Varying an antibody against Kordia ribosomal protein L29

A binder for this site on 50S ribosomal protein L29 from Kordia must cover hydrophobic side chains that lie among aspartates and glutamates. Burying nonpolar surface generally helps binding, but taking water away from a carboxylate is costly unless a hydrogen bond or an opposite charge compensates. The binder here is an antibody Fv. All structures, and the direction of every change in binding, come from calculation and have not been checked by experiment.

The target sequence is: MIKQEDIQTMGKVELRRMLFGISRKEARIVMNTVIADCRKISEVEAKKRKLILRHEVLKVLDFFGFEVE

The starting antibody is: VH: QVQLQESGPGLVKPSQTLSLTCSFSGFSLAGGNLRIGWIRQPSGKGLEWLAYIVAVDQKVYNPSLKSRLTISKDTSKNQVSLKITSVTAADTAVYFCARIYKMLLDYWGQGTLVTVSS VL: DIQMTQSTSSLSASVGDRVTITCRASQRVGKLVAWYQQKPGKAVKLLIYYASLLHSGVPSRFSGSGSGTDYTLTISSLQQEDFATYFCQQNEYHPWTFGQGTKLEIK

Co-folded model of the target and the binder:
């Protein structure tokens, strides 16, 4: 269970550490897809971003089934 | 090993409520990143996703059917139920439940046919 | 809603053939596309996820590729047990939607 207070804009590496049990490859695919969709940019451009915005972090957590309190 | 099995009434009259149960084993909704979803397939037609439920009782419905659908769980029995109200012939289909992991329908039940007929 | 279109509803092939099944999304869905195998009277099986990753226990002759709106499933050397109906699915946007299926039949 992840606490609301721990969810903020963060780096991709930081978010990956929260994605317990998810492979590096799977995490990168979903993170970049969420960034591309939310910001209306290409996946090539999404791969270049280092930061994931708070609302994007929430979408990644939901995708992998992590519960937030 | 992961297994899911659907049970339903077989035959339902128009305007009645269709009730389905998914019984599963080999995993638990509690403490995992798992969900249970429902998908249906009318005869000779494609698959239609209906709903899923998460361990913390969060529910997601197909918007086109949301007003008629209710998904619920009984964690102590490893069961998930789906109700569809005010059924018509368009609701005749094979109904599947499936486990959802990482937004993937990774294990499916065998399906149960429900026919809506007078 | 996002439509997933499998333009070929039926495909005939022989054991040993290389077979490619295509799927087109009505708008971009990224790499959040899965492929499933359905045989009469049996549970549906997940084959490929995130466009190209092989699900556990799936033979390596199956592969997936694609991006944006165009996705493919390839069977490199068709086996007898591969005659089935194949569905693509997008799982990026709700409602999740499936292609209409491509039935792979023996020639």
């Amino acid at each position: 269970m992840i606490k609301q207070e721990d969810i903020q804009t963060m780096g991709k590496v930081e978010l990956r550490r929260m994605l317990f049990g998810i492979s590096r490859k799977e995490a990168r695919i979903v993170m970049n897809t969420v960034i591309a969709d939310c910001r209306k940019i290409s996946e090539v451009e999404a791969k270049k971003r280092k930061l994931i915005l708070r609302h994007e972090v929430l979408k990644v957590l939901d995708f992998f089934g992590f519960e937030v309190e | 090993q992961v297994q899911l099995q659907e049970s339903g009434p077989g035959l339902v009259k128009p305007s009645q409520t269709l009730s389905l149960t998914c019984s599963f084993s080999g995993f638990s909704l509690a403490g995992g990143n798992l969900r249970i979803g429902w998908i249906r397939q009318p005869s000779g037609k494609g698959l239609e996703w209906l709903a899923y439920i998460v361990a913390v009782d969060q529910k997601v419905y197909n918007p086109s059917l949301k007003s008629r659908l209710t998904i619920s769980k009984d964690t102590s029995k490893n069961q998930v139920s789906l109700k569809i109200t005010s059924v018509t012939a368009a609701d005749t289909a094979v109904y599947f439940c499936a486990r959802i992991y990482k937004m993937l329908l990774d294990y499916w039940g065998q399906g149960t046919l429900v026919t809506v007929s007078s | 809603d996002i439509q997933m279109t499998q333009s070929t509803s039926s495909l005939s092939a022989s054991v040993g053939d290389r077979v490619t099944i295509t799927c087109r999304a009505s708008q971009r869905v990224g790499k959040l596309v899965a492929w499933y195998q359905q045989k009469p009277g049996k549970a549906v099986k997940l084959l490929i996820y995130y466009a190209s990753l092989l699900h556990s226990g799936v033979p390596s002759r199956f592969s997936g590729s694609g991006s944006g709106t165009d996705y493919t499933l390839t069977i490199s050397s068709l086996q007898q047990e591969d005659f089935a109906t194949y569905f693509c699915q997008q799982n990026e946007y709700h409602p999740w939607t499936f292609g209409q299926g491509t039935k792979l039949e023996i020639k």

Residues are numbered sequentially along each chain, without an antibody numbering scheme. Each mutant is compared with the parent, meaning the best design so far.

The first mutant changes light-chain Leu32 to Ser in CDR-L1, where the leucine rests against target Thr33 and Phe63. It is predicted to bind more weakly. No reliable model of its complex emerges, but a small polar serine probably leaves that nonpolar surface poorly covered.

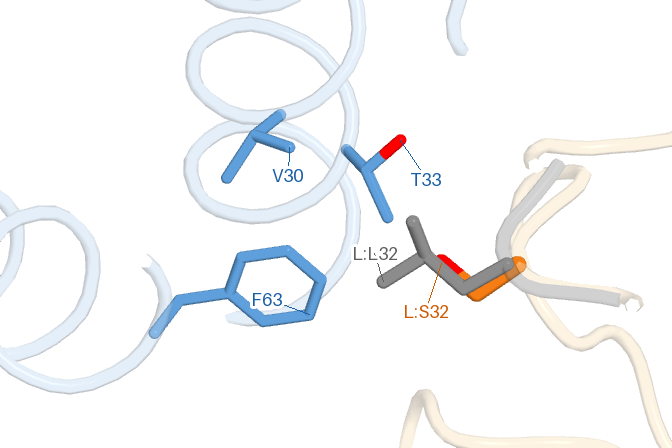
Light-chain Leu32 to Ser is overlaid on the parent's pose near target Val30, Thr33 and Phe63, with the old side chain gray, the new one orange and target residues blue. In every panel, a dashed line is a polar contact in that particular model; some don't hold up in repeat predictions, and the text doesn't count them.

In CDR-H2, heavy-chain Ala55 to Val enlarges a residue that only grazes target Glu67. The calculation disfavors it. The valine cannot be placed with confidence, and the alanine's slight contact does not explain the result.

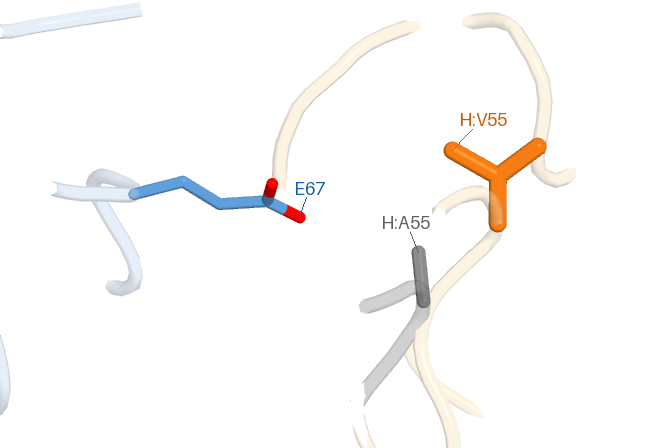
Heavy-chain Ala55 to Val is shown beside target Glu67.

The next mutant combines heavy-chain Asn33 to Thr with light-chain Leu53 to Val. The asparagine, in CDR-H1, lies against target Gly65, and the leucine, in CDR-L2, against target Lys25. The predicted effect is negative, and the bound arrangement is uncertain. Both new side chains branch near the backbone and may reach their partners less well, though neither can be blamed separately.

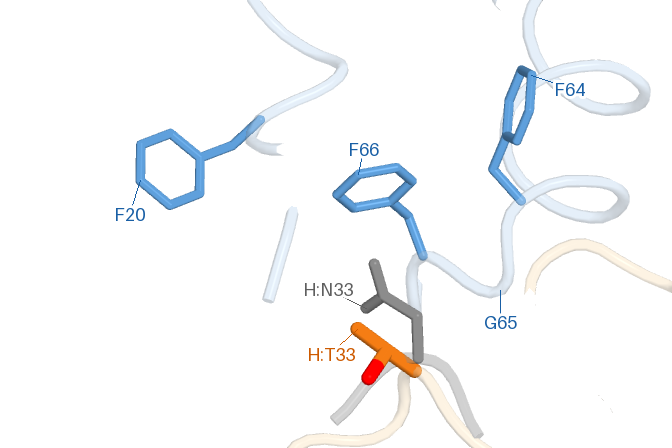
Heavy-chain Asn33 to Thr is overlaid on the parent's pose near target Phe20, Phe64, Gly65 and Phe66.

Light-chain Arg28 to Tyr comes together with light-chain Tyr49 to Lys. The CDR-L1 arginine forms a salt bridge with target Asp37, while the framework tyrosine lies against target Glu26 and hydrogen-bonds to it. Binding is predicted to weaken. Without a dependable structure, one can only infer that the new residues fail to make up for one or both of these contacts with acids.

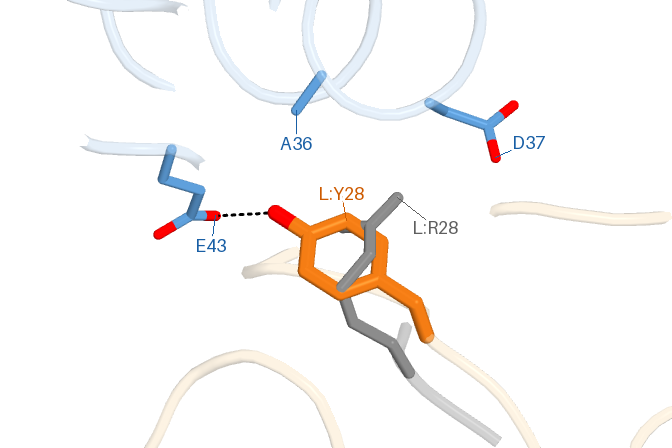
Light-chain Arg28 to Tyr is shown with target Ala36, Asp37 and Glu43.

Heavy-chain Lys102 to His alters a CDR-H3 residue that touches target Ile22 and Phe64 and pairs its charge with target Glu26. This mutant is disfavored by the calculation, which leaves its placement unresolved. Lysine offers a flexible hydrocarbon stem with a charged tip, and the shorter, mostly neutral histidine probably cannot do both jobs.

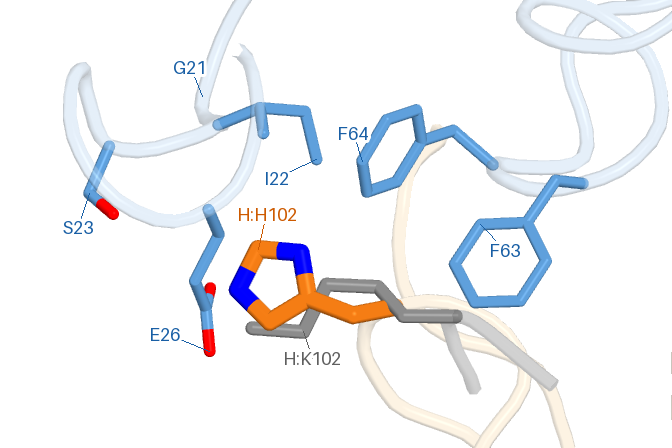
Heavy-chain Lys102 to His is shown among target residues including Ile22, Glu26, Phe63 and Phe64.

Next door, heavy-chain Met103 to Trp replaces a side chain that lies over target Asp62 and Phe63. The mutant is predicted to bind more weakly. Its geometry is uncertain, but a rigid indole may be too bulky for the space that methionine occupies.

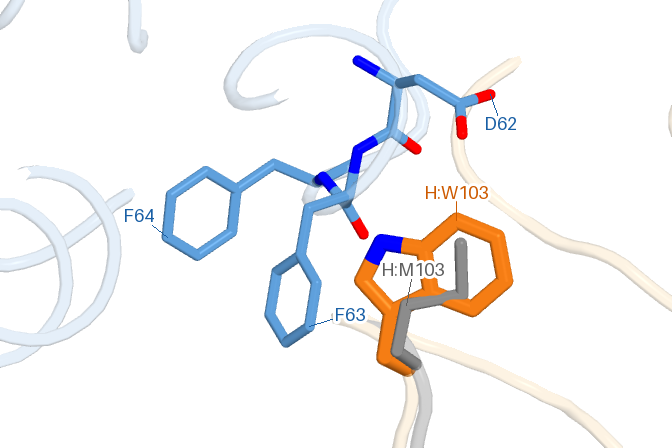
Heavy-chain Met103 to Trp is overlaid on the parent's pose beside target Asp62, Phe63 and Phe64.

Heavy-chain Val54 to Thr exchanges a methyl group for a hydroxyl at a CDR-H2 position in marginal contact with target Glu67. The calculation strongly favors it, and Thr54 is carried into the new parent. The threonine itself still hardly meets Glu67. Elsewhere, however, heavy-chain Arg35 gains a salt bridge to that glutamate, and light-chain Lys31 settles against target Ile29. The benefit may therefore be indirect, arising from a small adjustment in how the antibody sits.

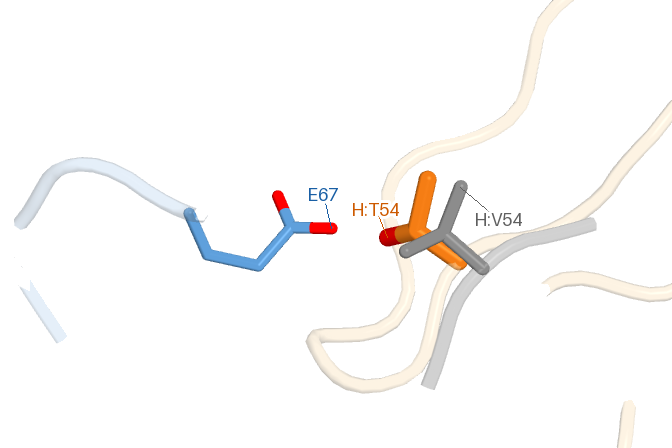
Heavy-chain Val54 to Thr is shown beside target Glu67.

Heavy-chain Arg35 to Lys keeps the positive charge at this CDR-H1 position. The arginine forms salt bridges with target Asp62 and Glu67 and a hydrogen bond to the Asp62 backbone. The predicted effect is negative. Lysine only brushes target Asp62 and Gly65, although light-chain Tyr50 picks up contact with target Phe64. Charge alone seems insufficient, perhaps because it takes arginine's long reach and broad guanidinium group to engage both acids.

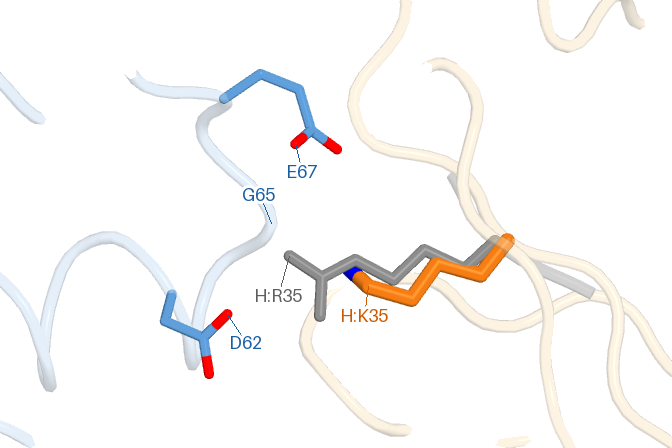
Heavy-chain Arg35 to Lys is shown with target Asp62, Gly65 and Glu67.

In CDR-L2, light-chain Tyr50 to Val is paired with light-chain Leu53 to Tyr. The original tyrosine spreads across target Glu26, Ile29, Val30 and Phe63, and the leucine meets target Lys25. Much weaker binding is predicted, with no trustworthy model of the complex. Valine is unlikely to cover what the ring covers, but the added bulk at position 53 could also contribute.

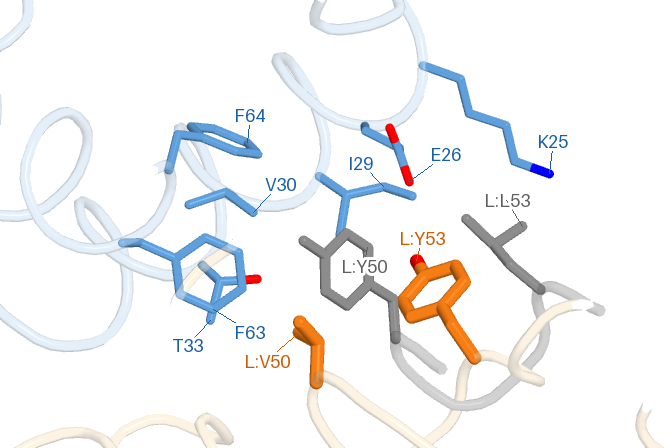
Light-chain Tyr50 to Val and Leu53 to Tyr are shown with target residues including Lys25, Glu26, Ile29, Val30 and Phe63.

Another mutant joins heavy-chain Gln58 to Lys with heavy-chain Lys102 to Leu. The CDR-H2 glutamine just reaches target Glu67, whereas Lys102 contacts target Ile22, Phe64 and Glu26. The pair is strongly disfavored by the calculation. Leucine keeps the hydrophobic contacts but loses the salt bridge to Glu26. The new Lys58 pairs with target Asp62, while heavy-chain Arg35 loses its bridge to Glu67. The lost charge pairs plausibly outweigh the new one, though the two replacements are not tested apart.

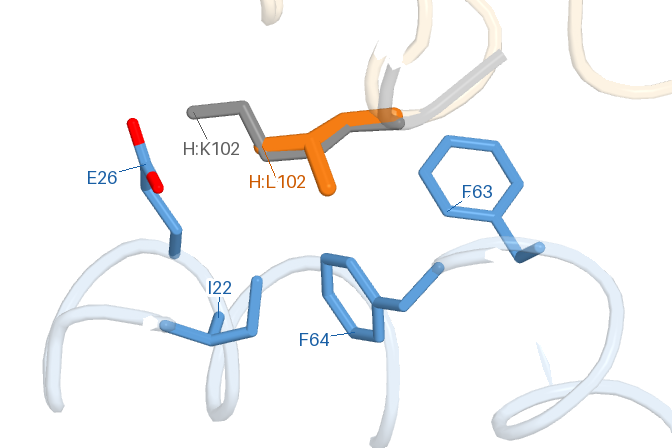
Heavy-chain Lys102 to Leu is shown with target Ile22, Glu26, Phe63 and Phe64.

Heavy-chain Arg35 to Trp puts an aromatic ring where arginine links target Asp62 and Glu67. The predicted effect is large and negative. No bound arrangement can be assigned reliably, but tryptophan cannot form salt bridges. Together with the lysine mutant, this suggests that both the charge and the shape of arginine matter.

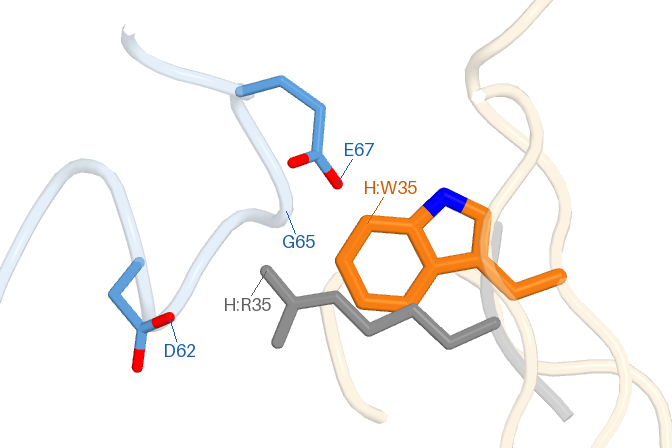
Heavy-chain Arg35 to Trp is shown with target Asp62, Gly65 and Glu67.

In CDR-L3, light-chain Glu92 to Leu replaces a residue lying against target Asp37, which is also negatively charged. This mutant is predicted to bind much more tightly and becomes the parent. Leucine maintains contact with Asp37 and also reaches target Thr33. The likely explanation is relief of charge repulsion, combined with added packing against the helix.

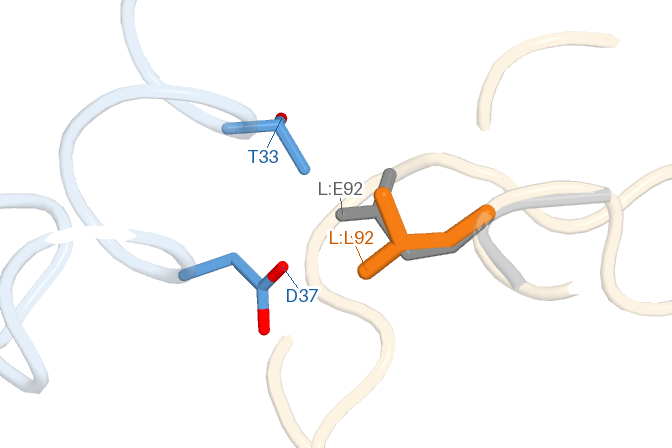
Light-chain Glu92 to Leu is shown with target Thr33 and Asp37.

Heavy-chain Gln58 to Arg returns to the glutamine at the fringe of target Glu67. Predicted binding is essentially unchanged, so the parent keeps glutamine. Yet the arginine forms salt bridges with target Asp62 and Glu67, and heavy-chain Thr54 makes fuller contact with Glu67. Because heavy-chain Arg35 already serves these acids, another cation may only just repay the cost of losing water and mobility.

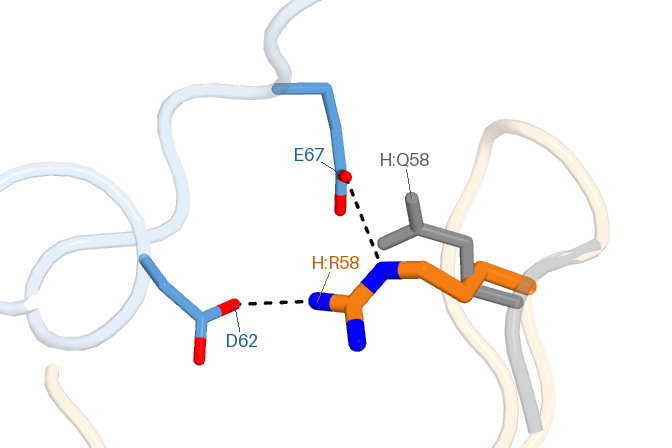
Heavy-chain Gln58 to Arg is shown with target Asp62 and Glu67.

Light-chain Tyr50 to Arg substitutes a charged side chain for the ring covering target Glu26, Ile29, Val30 and Phe63. The calculation strongly disfavors this replacement. The antibody adopts a different pose, in which the arginine retains only the Ile29 contact. As the earlier mutant containing valine also suggests, this largely nonpolar patch seems to suit a broad aromatic face.

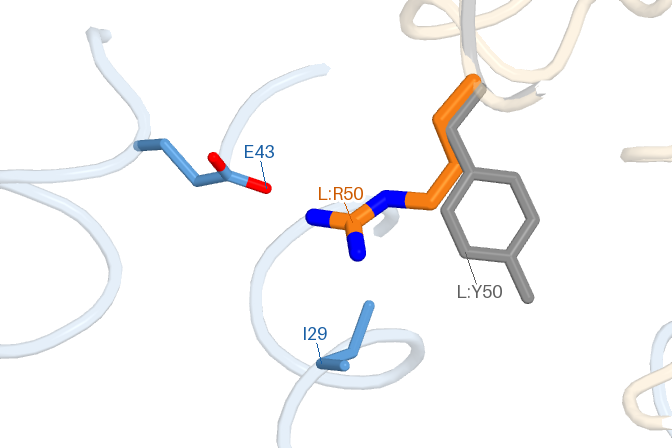
Light-chain Tyr50 to Arg is shown near target Ile29 and Glu43, with the parent overlaid on the mutant's pose.

Heavy-chain Met103 to Ser is combined with light-chain Asn91 to Ile. The methionine touches target Asp62 and Phe63, and the CDR-L3 asparagine also meets Phe63. The predicted effect is positive, and both replacements enter the parent. Serine stays against Phe63 and hydrogen-bonds to that residue's backbone through both its own backbone and its hydroxyl. Isoleucine rests on Phe63 too, and heavy-chain Lys102 adds packing against target Glu26. The pair may work by giving the phenylalanine a polar partner for its backbone and a nonpolar one for its ring, but neither replacement can be credited alone.

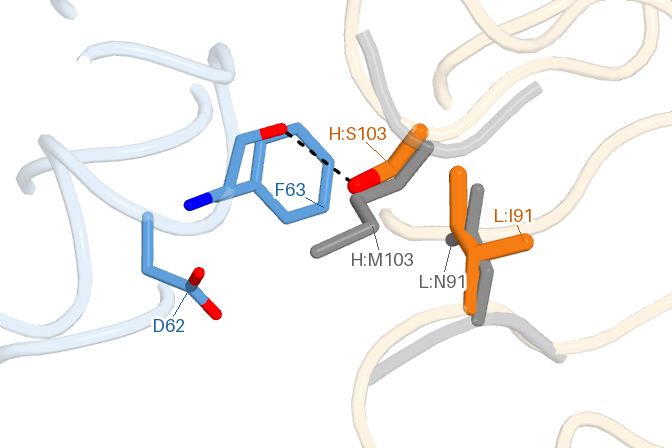
Heavy-chain Met103 to Ser and light-chain Asn91 to Ile are shown with target Asp62 and Phe63.

Heavy-chain Asn33 to Arg is accompanied by heavy-chain Ala55 to Gly. In this parent, the asparagine touches target Gly65 and hydrogen-bonds to the backbone of target Phe64, while the alanine has no consistent contact. The calculation finds little difference, and the parent is retained. Arginine hydrogen-bonds to the backbone of target Phe20, makes a backbone-to-backbone bond with Gly65 and leans on target Phe66. This may be an even exchange of contacts, although an offsetting effect of the glycine cannot be excluded.

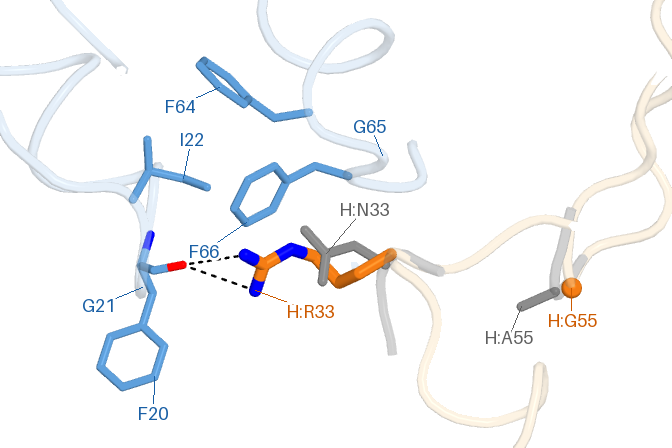
Heavy-chain Asn33 to Arg and Ala55 to Gly are shown with target residues including Phe20, Phe64, Gly65 and Phe66.

The best design overall carries heavy-chain Val54 to Thr and Met103 to Ser, with light-chain Asn91 to Ile and Glu92 to Leu. It is predicted to bind much more tightly than the starting antibody, and its interface is modelled with confidence.

Its sequence is: VH: QVQLQESGPGLVKPSQTLSLTCSFSGFSLAGGNLRIGWIRQPSGKGLEWLAYITAVDQKVYNPSLKSRLTISKDTSKNQVSLKITSVTAADTAVYFCARIYKSLLDYWGQGTLVTVSS VL: DIQMTQSTSSLSASVGDRVTITCRASQRVGKLVAWYQQKPGKAVKLLIYYASLLHSGVPSRFSGSGSGTDYTLTISSLQQEDFATYFCQQILYHPWTFGQGTKLEIK

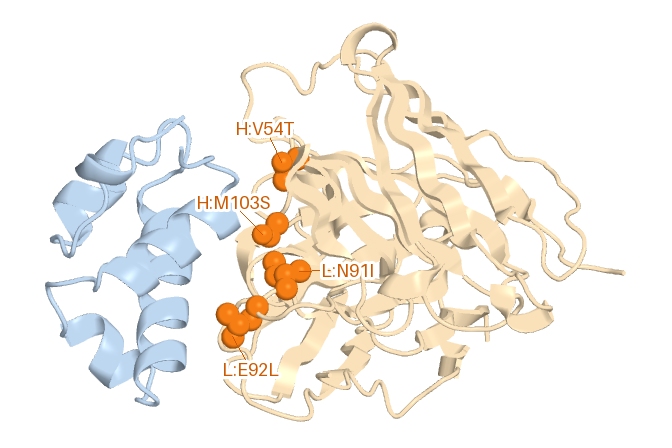
The whole final complex shows the target in pale blue and the antibody in pale orange, with side chains that differ from the start as orange spheres.

The predictions favor a binder that surrounds target Phe63 and the neighboring helix with nonpolar side chains: an aromatic ring at light-chain 50, and aliphatic residues at light-chain 32 and 92. Isoleucine at light-chain 91 is favored together with serine at heavy-chain 103, which satisfies the target backbone. For the acids, the preferred partners are arginine at heavy-chain 35, spanning target Asp62 and Glu67, and lysine at heavy-chain 102, pairing with target Glu26. Light-chain Tyr49 and Tyr93 supply hydrogen bonds to target Glu26 and Asp37 respectively, and threonine at heavy-chain 54 appears to help indirectly.

The calculations argue against an acid facing target Asp37, a bulky ring at heavy-chain 103, and small or charged substitutes for light-chain Leu32 and Tyr50 of the kinds tried here. Extra salt bridges to acids that already have a partner bring no predicted gain.